The target is a Mor transcription activator domain-containing protein from Rhodobacterales, possibly a single domain of it. The site is formed mainly by helices, with neighbouring loops and a little strand, and the binder is a nanobody.

Target sequence: MPDTHAPPNLLTCDEMIDLGMTVPEILEELEDCLGSDAVWKLTGLFGGTETNIPHQHSLARSILTEQLGDQITQWLFKTYGPGRIQIPLGPHSSRALKMAAFRAALLSRQPHRKIARSLGCHVRTVERAKRELVTAGFL

Starting nanobody: QVQLQESGGGLVEAGGSLRLSCLGSGLISSLRAMGWFRQAPGKEREFVASIIWIGGLTNYADSVKGRFTISRDNAKNTVYLQMSSLKPEDTAVYYCAGLRPGEGYVWGQGTQVTVSS

Here is the predicted structure of the unmutated complex.
């Protein structure tokens, strides 16, 4: 992408659902409230980890707020309170990342053999991914 | 385990450009993101820009949006900050940072950027 602010090549929660993937409620709710950018930031930085939400008095100056920003951190605190919470991978899961890569490559009209080589799979895998993406309405 | 080394700082006139580089060594894959902070004399260190390893999501401080661009070269374990339309208020020591979730940042030693008016 030539633009400095181009969106990341990641699936939204809605796109994952349309492609038949399971999306945990925490991520669906976050996307509904704060948008896909918030989901991508949370899962990109903290996905697959257990993180600690600090008590209210510590929240604004916490390492969590420094890393995620006020908006996401306050949403987490309001929704779950202080304590330990498991953050799912969501759009950063292996299956979601691979499908996003197939979509991007197919939208750029790269030859299927080139896509297969660059993603380390057989051409039939590319063709199968194309079929799934077409069926779900993304191509 | 992770070491970060900045380069590319210097003196530049207002309106000019600089490109900072941050070379990572060691266990780079342990980081979820890399980015840049800056600290002017007498001020607290402030966030400038970051890029998440997977998916490539970038974030910028409002004061630098549209003027600075962060990018990554995975083959060289290097993150770049392209700075343009520089202003005297951009004068600071710029620090490369690597993010480990919930554990704070791994820091480089810093590189001085001075923008003269």
């Amino acid at each position: 992408m030539p633009d400095t602010h181009a969106p990341p090549n990641l699936l939204t929660c809605d796109e994952m659902i349309d492609l038949g993937m399971t999306v945990p409620e925490i991520l669906e709710e976050l996307e509904d409230c704060l948008g896909s950018d918030a989901v991508w930031k949370l899962t990109g930085l903290f996905g697959g980890t257990e993180t600690n939400i600090p008590h209210q008095h510590s929240l604004a100056r916490s390492i969590l707020t420094e890393q995620l920003g006020d908006q996401i951190t306050q949403w987490l605190f309001k929704t779950y309170g202080p304590g330990r919470i498991q953050i799912p991978l969501g759009p950063h899961s292996s299956r979601a990342l691979k499908m996003a890569a197939f979509r991007a490559a197919l939208l750029s009209r790269q030859p299927h053999r080139k896509i297969a080589r660059s993603l380390g799979c057989h051409v039939r895998t590319v063709e199968r991914a194309k079929r799934e993406l077409v069926t779900a309405g993304f191509l | 385990q992770v070491q970060l080394q900045e380069s590319g700082g210097g003196l530049v006139e207002a309106g000019g450009s600089l490109r900072l580089s941050c070379l990572g060594s060691g266990l780079i894959s342990s980081l979820r993101a890399m980015g840049w902070f800056r600290q002017a004399p007498g001020k607290e260190r402030e966030f400038v820009a970051s890029i998440i390893w997977i998916g490539g999501l970038t974030n910028y401080a409002d004061s630098v949006k549209g003027r600075f661009t962060i990018s990554r070269d995975n083959a060289k374990n290097t993150v770049y900050l392209q700075m343009s339309s520089l202003k005297p208020e951009d004068t600071a020591v710029y620090y490369c940072a690597g993010l480990r979730p919930g554990e704070g940042y791994v820091w480089g030693q810093g590189t001085q950027v001075t923008v003269s008016s």

Numbering is sequential along each chain. At the start, the nanobody's binding loops, CDR1, CDR2 and CDR3, gather around target Leu45, with CDR2 extending to target Trp40 and His92, and CDR3 to target Glu66 and Gln67. All structures and outcomes here are computed, and no experiment confirms them. Each mutant is made from and compared with the best design so far, called the reference.

What happens when I52L exchanges a CDR2 isoleucine for its isomer, leucine?

Prediction: The mutant ranks far worse. Binder Ile52 rests against target Gly44 and Leu45, whereas with leucine the nanobody cannot be placed reliably. Size and hydrophobicity hardly change, so the position of the side chain's branch probably matters.

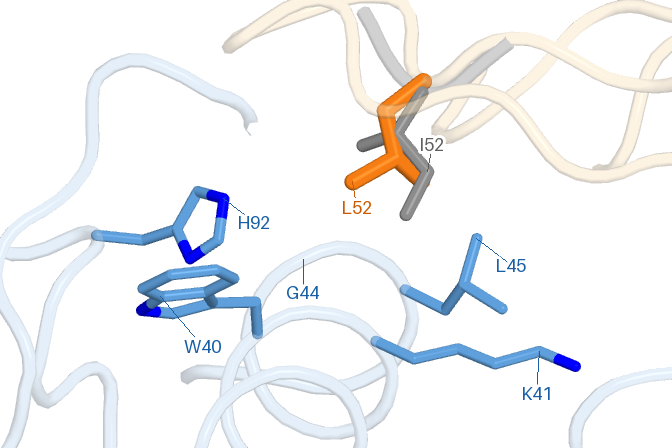
I52L overlaid on the reference pose, with the old side chain gray, the new one orange and target residues, including Gly44 and Leu45, blue. In every panel, a dashed line is a polar contact in that particular model; only those that persist from model to model count as bonds in the text.

How does R32K, which keeps a positive charge in CDR1, fare?

Prediction: Predicted binding is much weaker. Binder Arg32 hydrogen-bonds to the backbone of target Leu45 and Gly47 and also leans on Leu45. The lysine mutant finds no dependable pose, suggesting that charge alone cannot replace arginine's longer reach and flat array of hydrogen-bond donors.

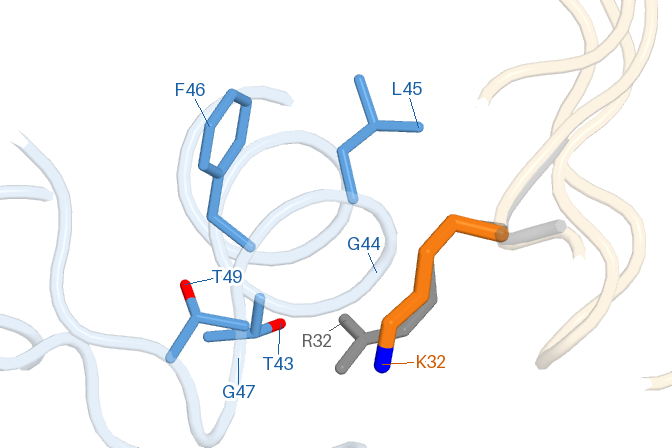
R32K overlaid on the reference pose, near target Leu45, Phe46 and Gly47.

What if G102H gives a CDR3 glycine a histidine side chain?

Prediction: This is a large predicted loss. The backbone of binder Gly102 hydrogen-bonds to target Gln67, and with histidine the whole complex becomes uncertain. The ring may lack room, or the loop may need a bend that glycine adopts more easily.

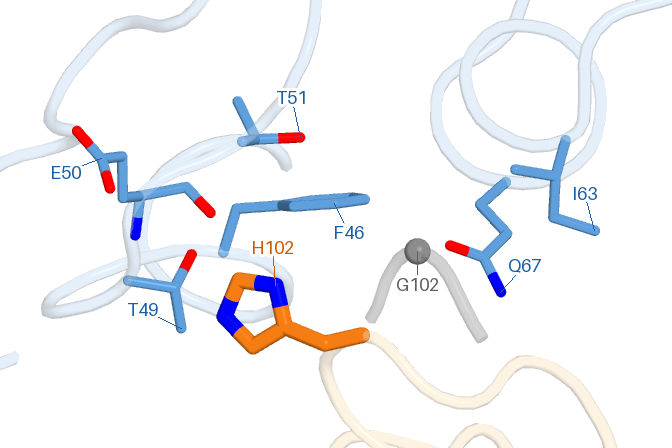
G102H superimposed on the reference pose, with target Phe46, Thr49 and Gln67.

Next door in CDR3, what does P101K do?

Prediction: Predicted affinity falls sharply. Binder Pro101 lies against target Phe46, while the lysine mutant has no convincing placement. Proline pairs well with aromatic rings and stiffens loops, and a flexible, charged chain plausibly gives up both benefits.

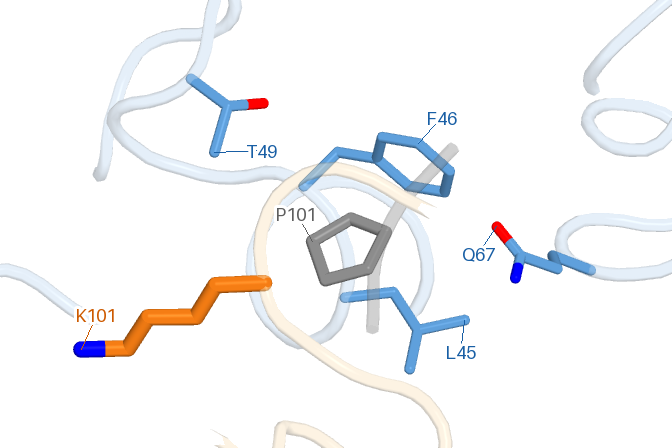
P101K laid onto the reference pose, beside target Phe46 and Thr49.

What comes of Y105W, a larger aromatic residue in CDR3?

Prediction: The swap is predicted to diminish binding greatly. Binder Tyr105 sits against target Glu66 and Gln67, but no reliable complex emerges with tryptophan. Its double ring may fit this helical surface poorly, or the tyrosine hydroxyl may be missed.

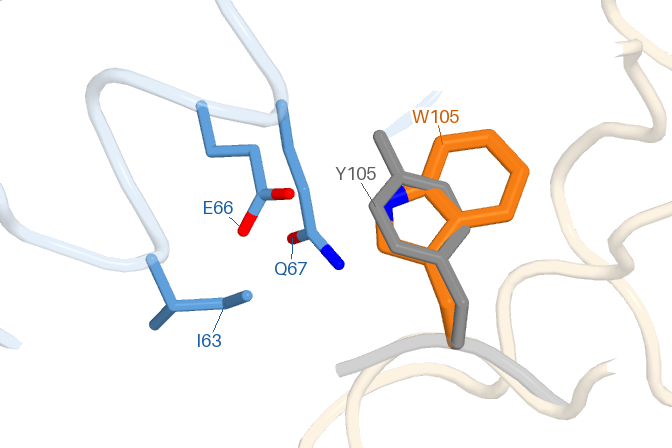
Y105W overlaid on the reference pose, with target Ile63, Glu66 and Gln67.

And Y105Q, which puts a polar amide at the same position?

Prediction: It also ranks far worse. Tyrosine's packing against target Glu66 and Gln67 gives way to a pose too uncertain to interpret. Together with the tryptophan mutant, this suggests that neither polarity nor an aromatic ring is sufficient in itself.

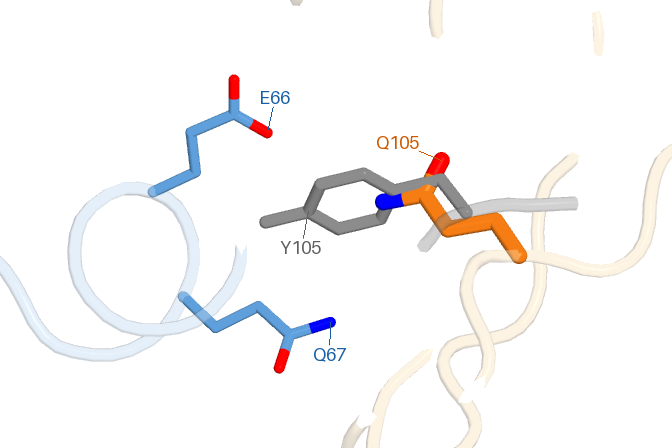
Y105Q beside target Glu66 and Gln67.

What follows when R100L replaces a charged CDR3 residue with a hydrophobic one?

Prediction: Predicted binding is essentially unchanged. Binder Leu100 keeps the backbone hydrogen bond that Arg100 makes to target Gln67, and binder Gly104 gains a backbone hydrogen bond to the same residue. A contact made through the main chain probably explains the tolerance. The swap is not kept, and the starting design remains the reference.

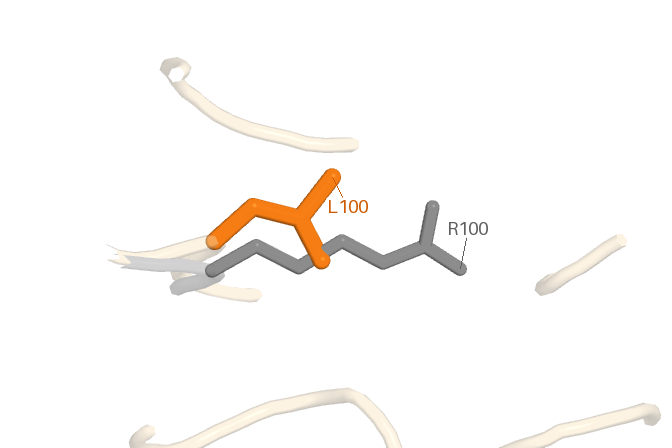
R100L, with no target residue close enough to draw.

How does the design respond to M34R, which adds a positive charge in CDR1?

Prediction: The mutant ranks better. Neither Met34 nor Arg34 of the binder touches the target steadily, and binder Leu99 loses its packing against target Leu45, so these contacts do not explain the gain. An indirect effect on how the nanobody sits is possible. M34R is carried forward in the new reference.

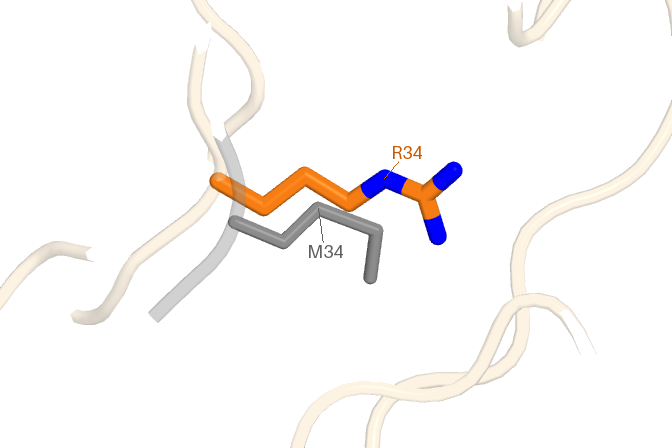
M34R, with no target residue within drawing range.

With Arg34 in place, what does Y105L do in CDR3?

Prediction: A large predicted loss follows. In this reference, binder Tyr105 rests on target Ile63 and hydrogen-bonds to Glu66 and Gln67. With leucine, the nanobody has no trustworthy pose. Leucine offers hydrophobic surface but presumably lacks the reach and the polar tip to serve this mixed patch.

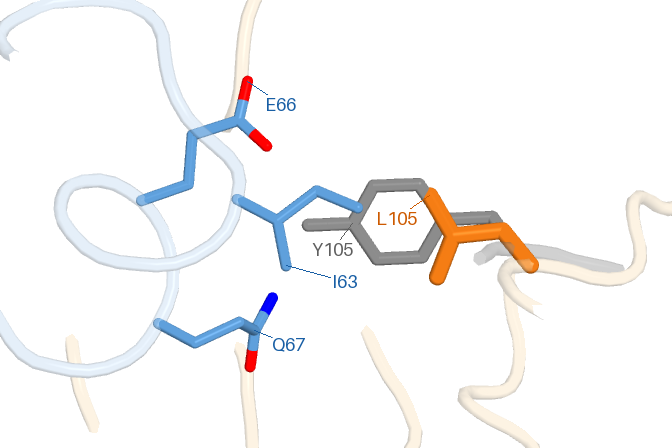
Y105L superimposed on the reference pose, near target Ile63, Glu66 and Gln67.

What about P101L, which keeps this CDR3 position nonpolar?

Prediction: Predicted binding is far weaker. Binder Pro101 now nestles against target Phe46 and Thr49, whereas leucine only grazes Thr49. Since a charged and a nonpolar replacement both fare badly, proline's compact ring or its restraint of the backbone is probably what counts.

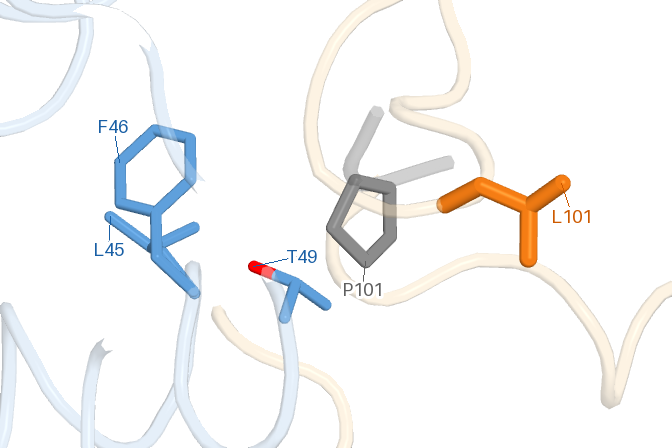
P101L with target Leu45, Phe46 and Thr49.

Back in CDR1, how does the hydrophobic swap R32L compare?

Prediction: It ranks far worse than the reference. Leucine could in principle pack against target Leu45 as binder Arg32 does, but its side chain cannot hydrogen-bond to the backbone of Leu45 and Gly47. No credible pose remains, which points to those bonds as an anchor.

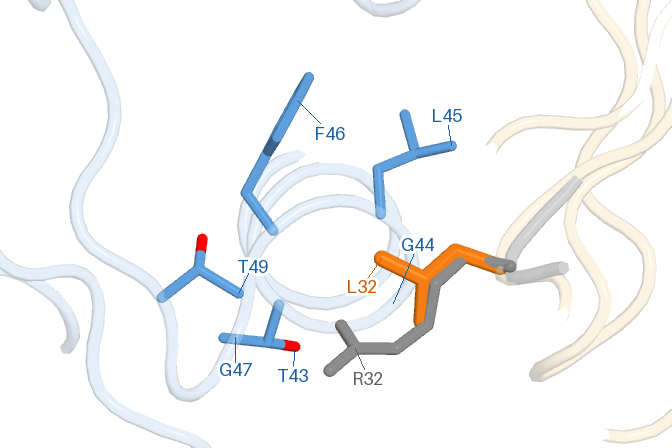
R32L laid onto the reference pose, near target Leu45 and Gly47.

What does Y105Q do now that the binder carries Arg34?

Prediction: Predicted affinity again falls steeply. Binder Gln105 merely brushes target Glu66, in place of tyrosine's packing and hydrogen bonds, and the nanobody shifts. Its framework residues Phe37 and Phe47 leave target Glu66, and its Ser50 loses a hydrogen bond to target Gln67.

Some contacts of the starting design return: binder Tyr60 with target His5, binder Leu99 with target Leu45, and the backbone of binder Arg100 with target Gln67. They apparently do not make up for what is lost.

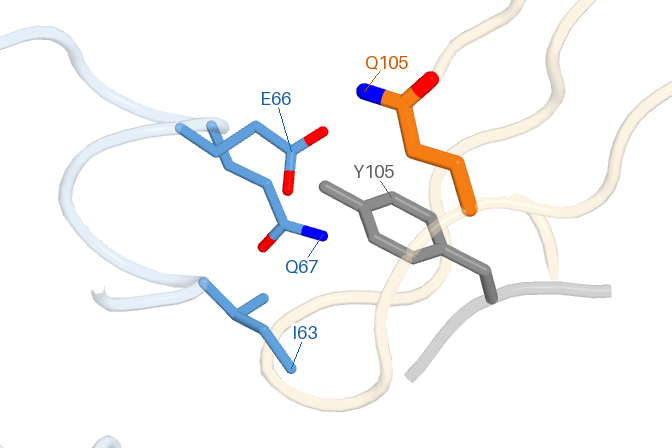
Y105Q alongside target Ile63, Glu66 and Gln67.

And if Y105N places a shorter amide there?

Prediction: The mutant ranks worse, though by less than the glutamine version. Binder Asn105 keeps a hydrogen bond to target Gln67 but gives up tyrosine's contacts with Ile63 and Glu66. As the pose moves, binder Phe47 and Ser50 lose target Glu66 and Gln67, respectively, while binder Leu99 regains target Leu45 and the binder's Arg100 backbone bonds to Gln67. The bond retained at position 105 may soften the loss.

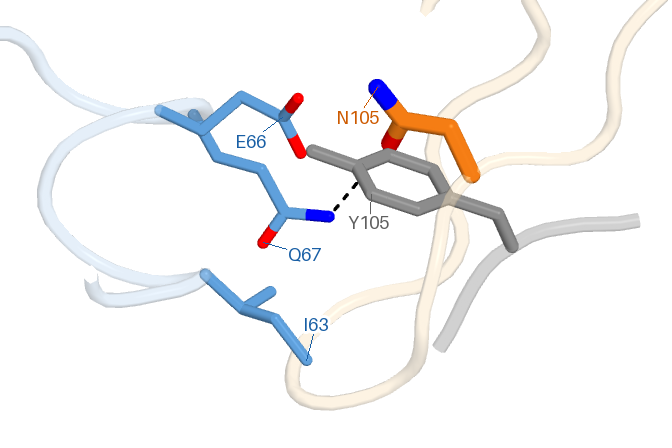
Y105N with target Ile63, Glu66 and Gln67.

What is the effect of R32V, a short, branched side chain in CDR1?

Prediction: The swap is predicted to diminish binding severely. Valine leaves the nanobody without a well-defined placement. It probably cannot span the distance that binder Arg32 covers to target Leu45 and Gly47, and its side chain has no donor to offer their backbone.

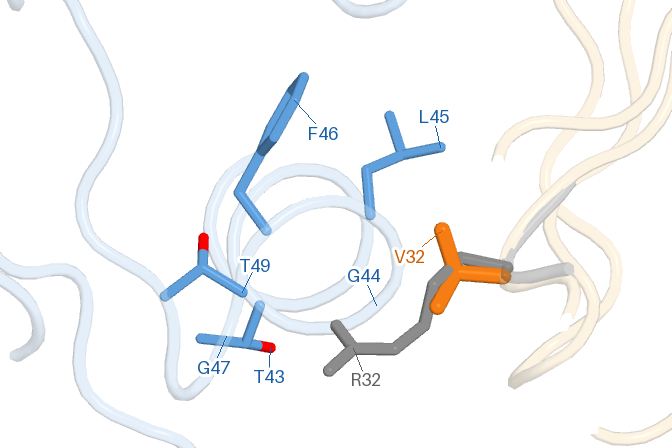
R32V overlaid on the reference pose, beside target Leu45, Phe46 and Gly47.

In CDR2, what happens when G55Q adds a polar side chain?

Prediction: The result is a large predicted loss. Binder Gly55 only skims target Pro8 and Leu10, yet with glutamine the complex cannot be modelled with confidence. A position can matter while contributing little contact, and here glycine may leave room for the target or let the loop turn tightly.

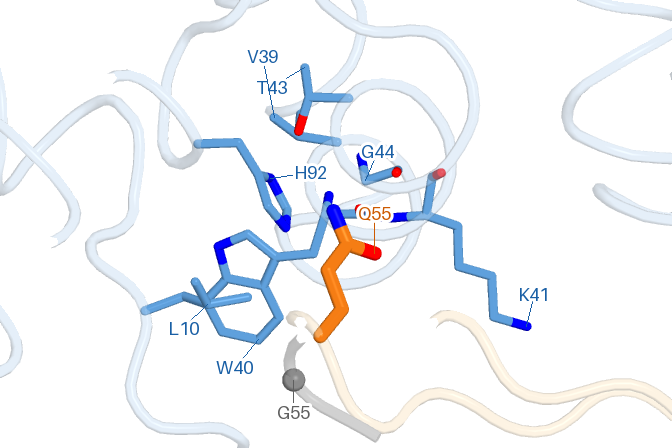
G55Q superimposed on the reference pose, with target Leu10, Trp40 and His92.

How does W53R, trading a bulky CDR2 aromatic for a charged residue, turn out?

Prediction: Predicted affinity rises. Binder position 53 has no steady contact with the target before or after the swap, so direct contacts give no explanation. Arginine may suit a solvent-facing position or complement the target's overall negative charge, but both ideas are conjecture. W53R joins M34R in the reference.

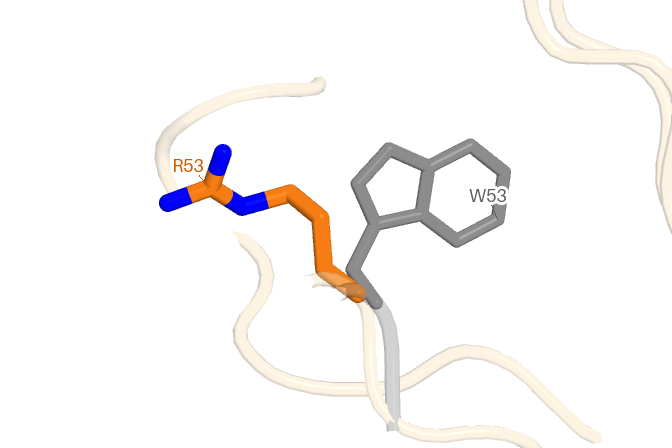
W53R, with no target residue near enough to show.

What does L99P, a proline near the start of CDR3, bring?

Prediction: Predicted binding is much weaker. Binder Leu99 lies against target Phe46 and Gln67, and proline keeps only Gln67. The nanobody also shifts, separating its Phe37 and Phe47 from target Glu66 and its Ser50 from target Gln67. Proline's shorter reach and constrained backbone may together disturb the seating of the loop.

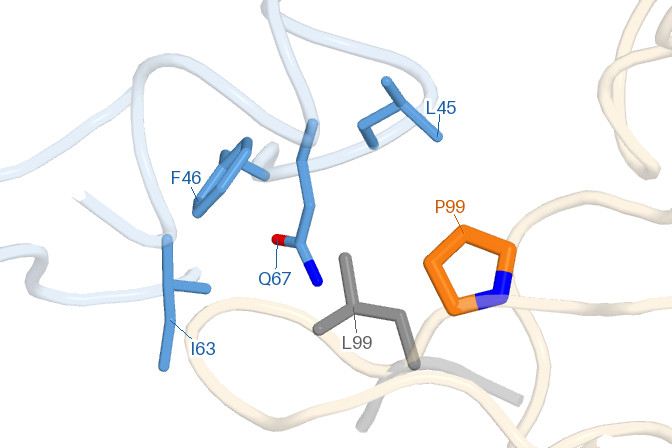
L99P among target Leu45, Phe46, Ile63 and Gln67.

And what does a proline do in CDR1, as R32P?

Prediction: This mutant ranks far worse, with no reliable pose. Proline cannot reproduce the hydrogen bonds from binder Arg32 to the backbone of target Leu45 and Gly47. It may also distort the loop, but the loss of arginine's guanidinium group is the simplest reading that fits lysine, leucine and valine too.

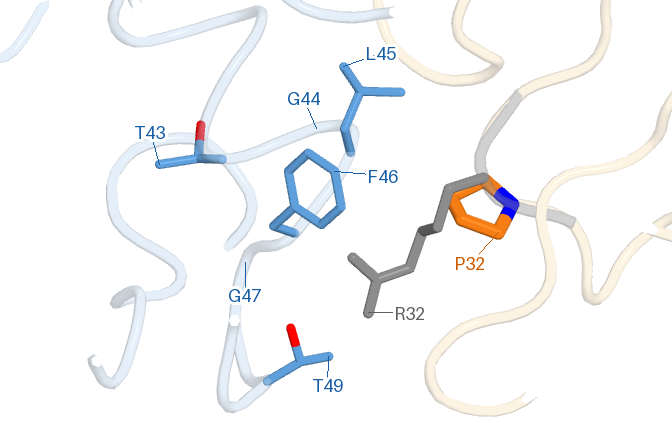
R32P laid onto the reference pose, near target Leu45 and Gly47.

The best design overall is M34R/W53R. It ranks far better than the start, and its interface is predicted with moderate confidence.

Final sequence: QVQLQESGGGLVEAGGSLRLSCLGSGLISSLRARGWFRQAPGKEREFVASIIRIGGLTNYADSVKGRFTISRDNAKNTVYLQMSSLKPEDTAVYYCAGLRPGEGYVWGQGTQVTVSS

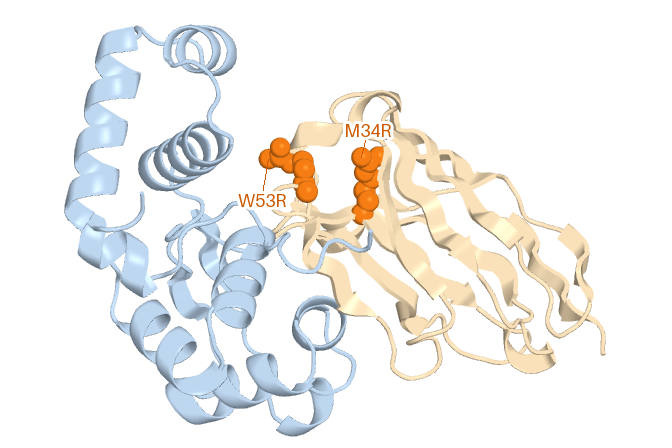
The final complex, with the target pale blue, the binder pale orange and the M34R/W53R side chains as orange spheres.

What, then, does this target want from a binder? The predictions favor arginine at binder position 32, reaching the backbone of target Leu45 and Gly47, and tyrosine at 105, combining packing against target Ile63 with hydrogen bonds to Glu66 and Gln67. They also favor particular nonpolar shapes: binder Ile52 against target Lys41, Gly44 and Leu45, binder Leu99 against target Phe46 and Gln67, and binder Pro101 against target Thr49.

Other contacts complete the final interface, though no swap tests them. Binder Ile54 meets target His92 and Leu97, and binder Leu57 meets target Pro8, Trp40 and Lys41. Target Glu66 receives packing from binder Phe37 and Phe47, and its backbone hydrogen-bonds to binder Asn59. Binder Ser50 bonds to target Gln67, and binder Glu44 forms a salt bridge with target Arg61.

The predictions argue against replacing binder residues 32, 52, 99, 101 or 105, where even the conservative swaps tried are costly, and against adding bulk at Gly55 or Gly102. Position 100 tolerates leucine in the starting design. What they favor is keeping the contacting side chains intact and placing arginine at binder positions 34 and 53, neither of which steadily touches the target.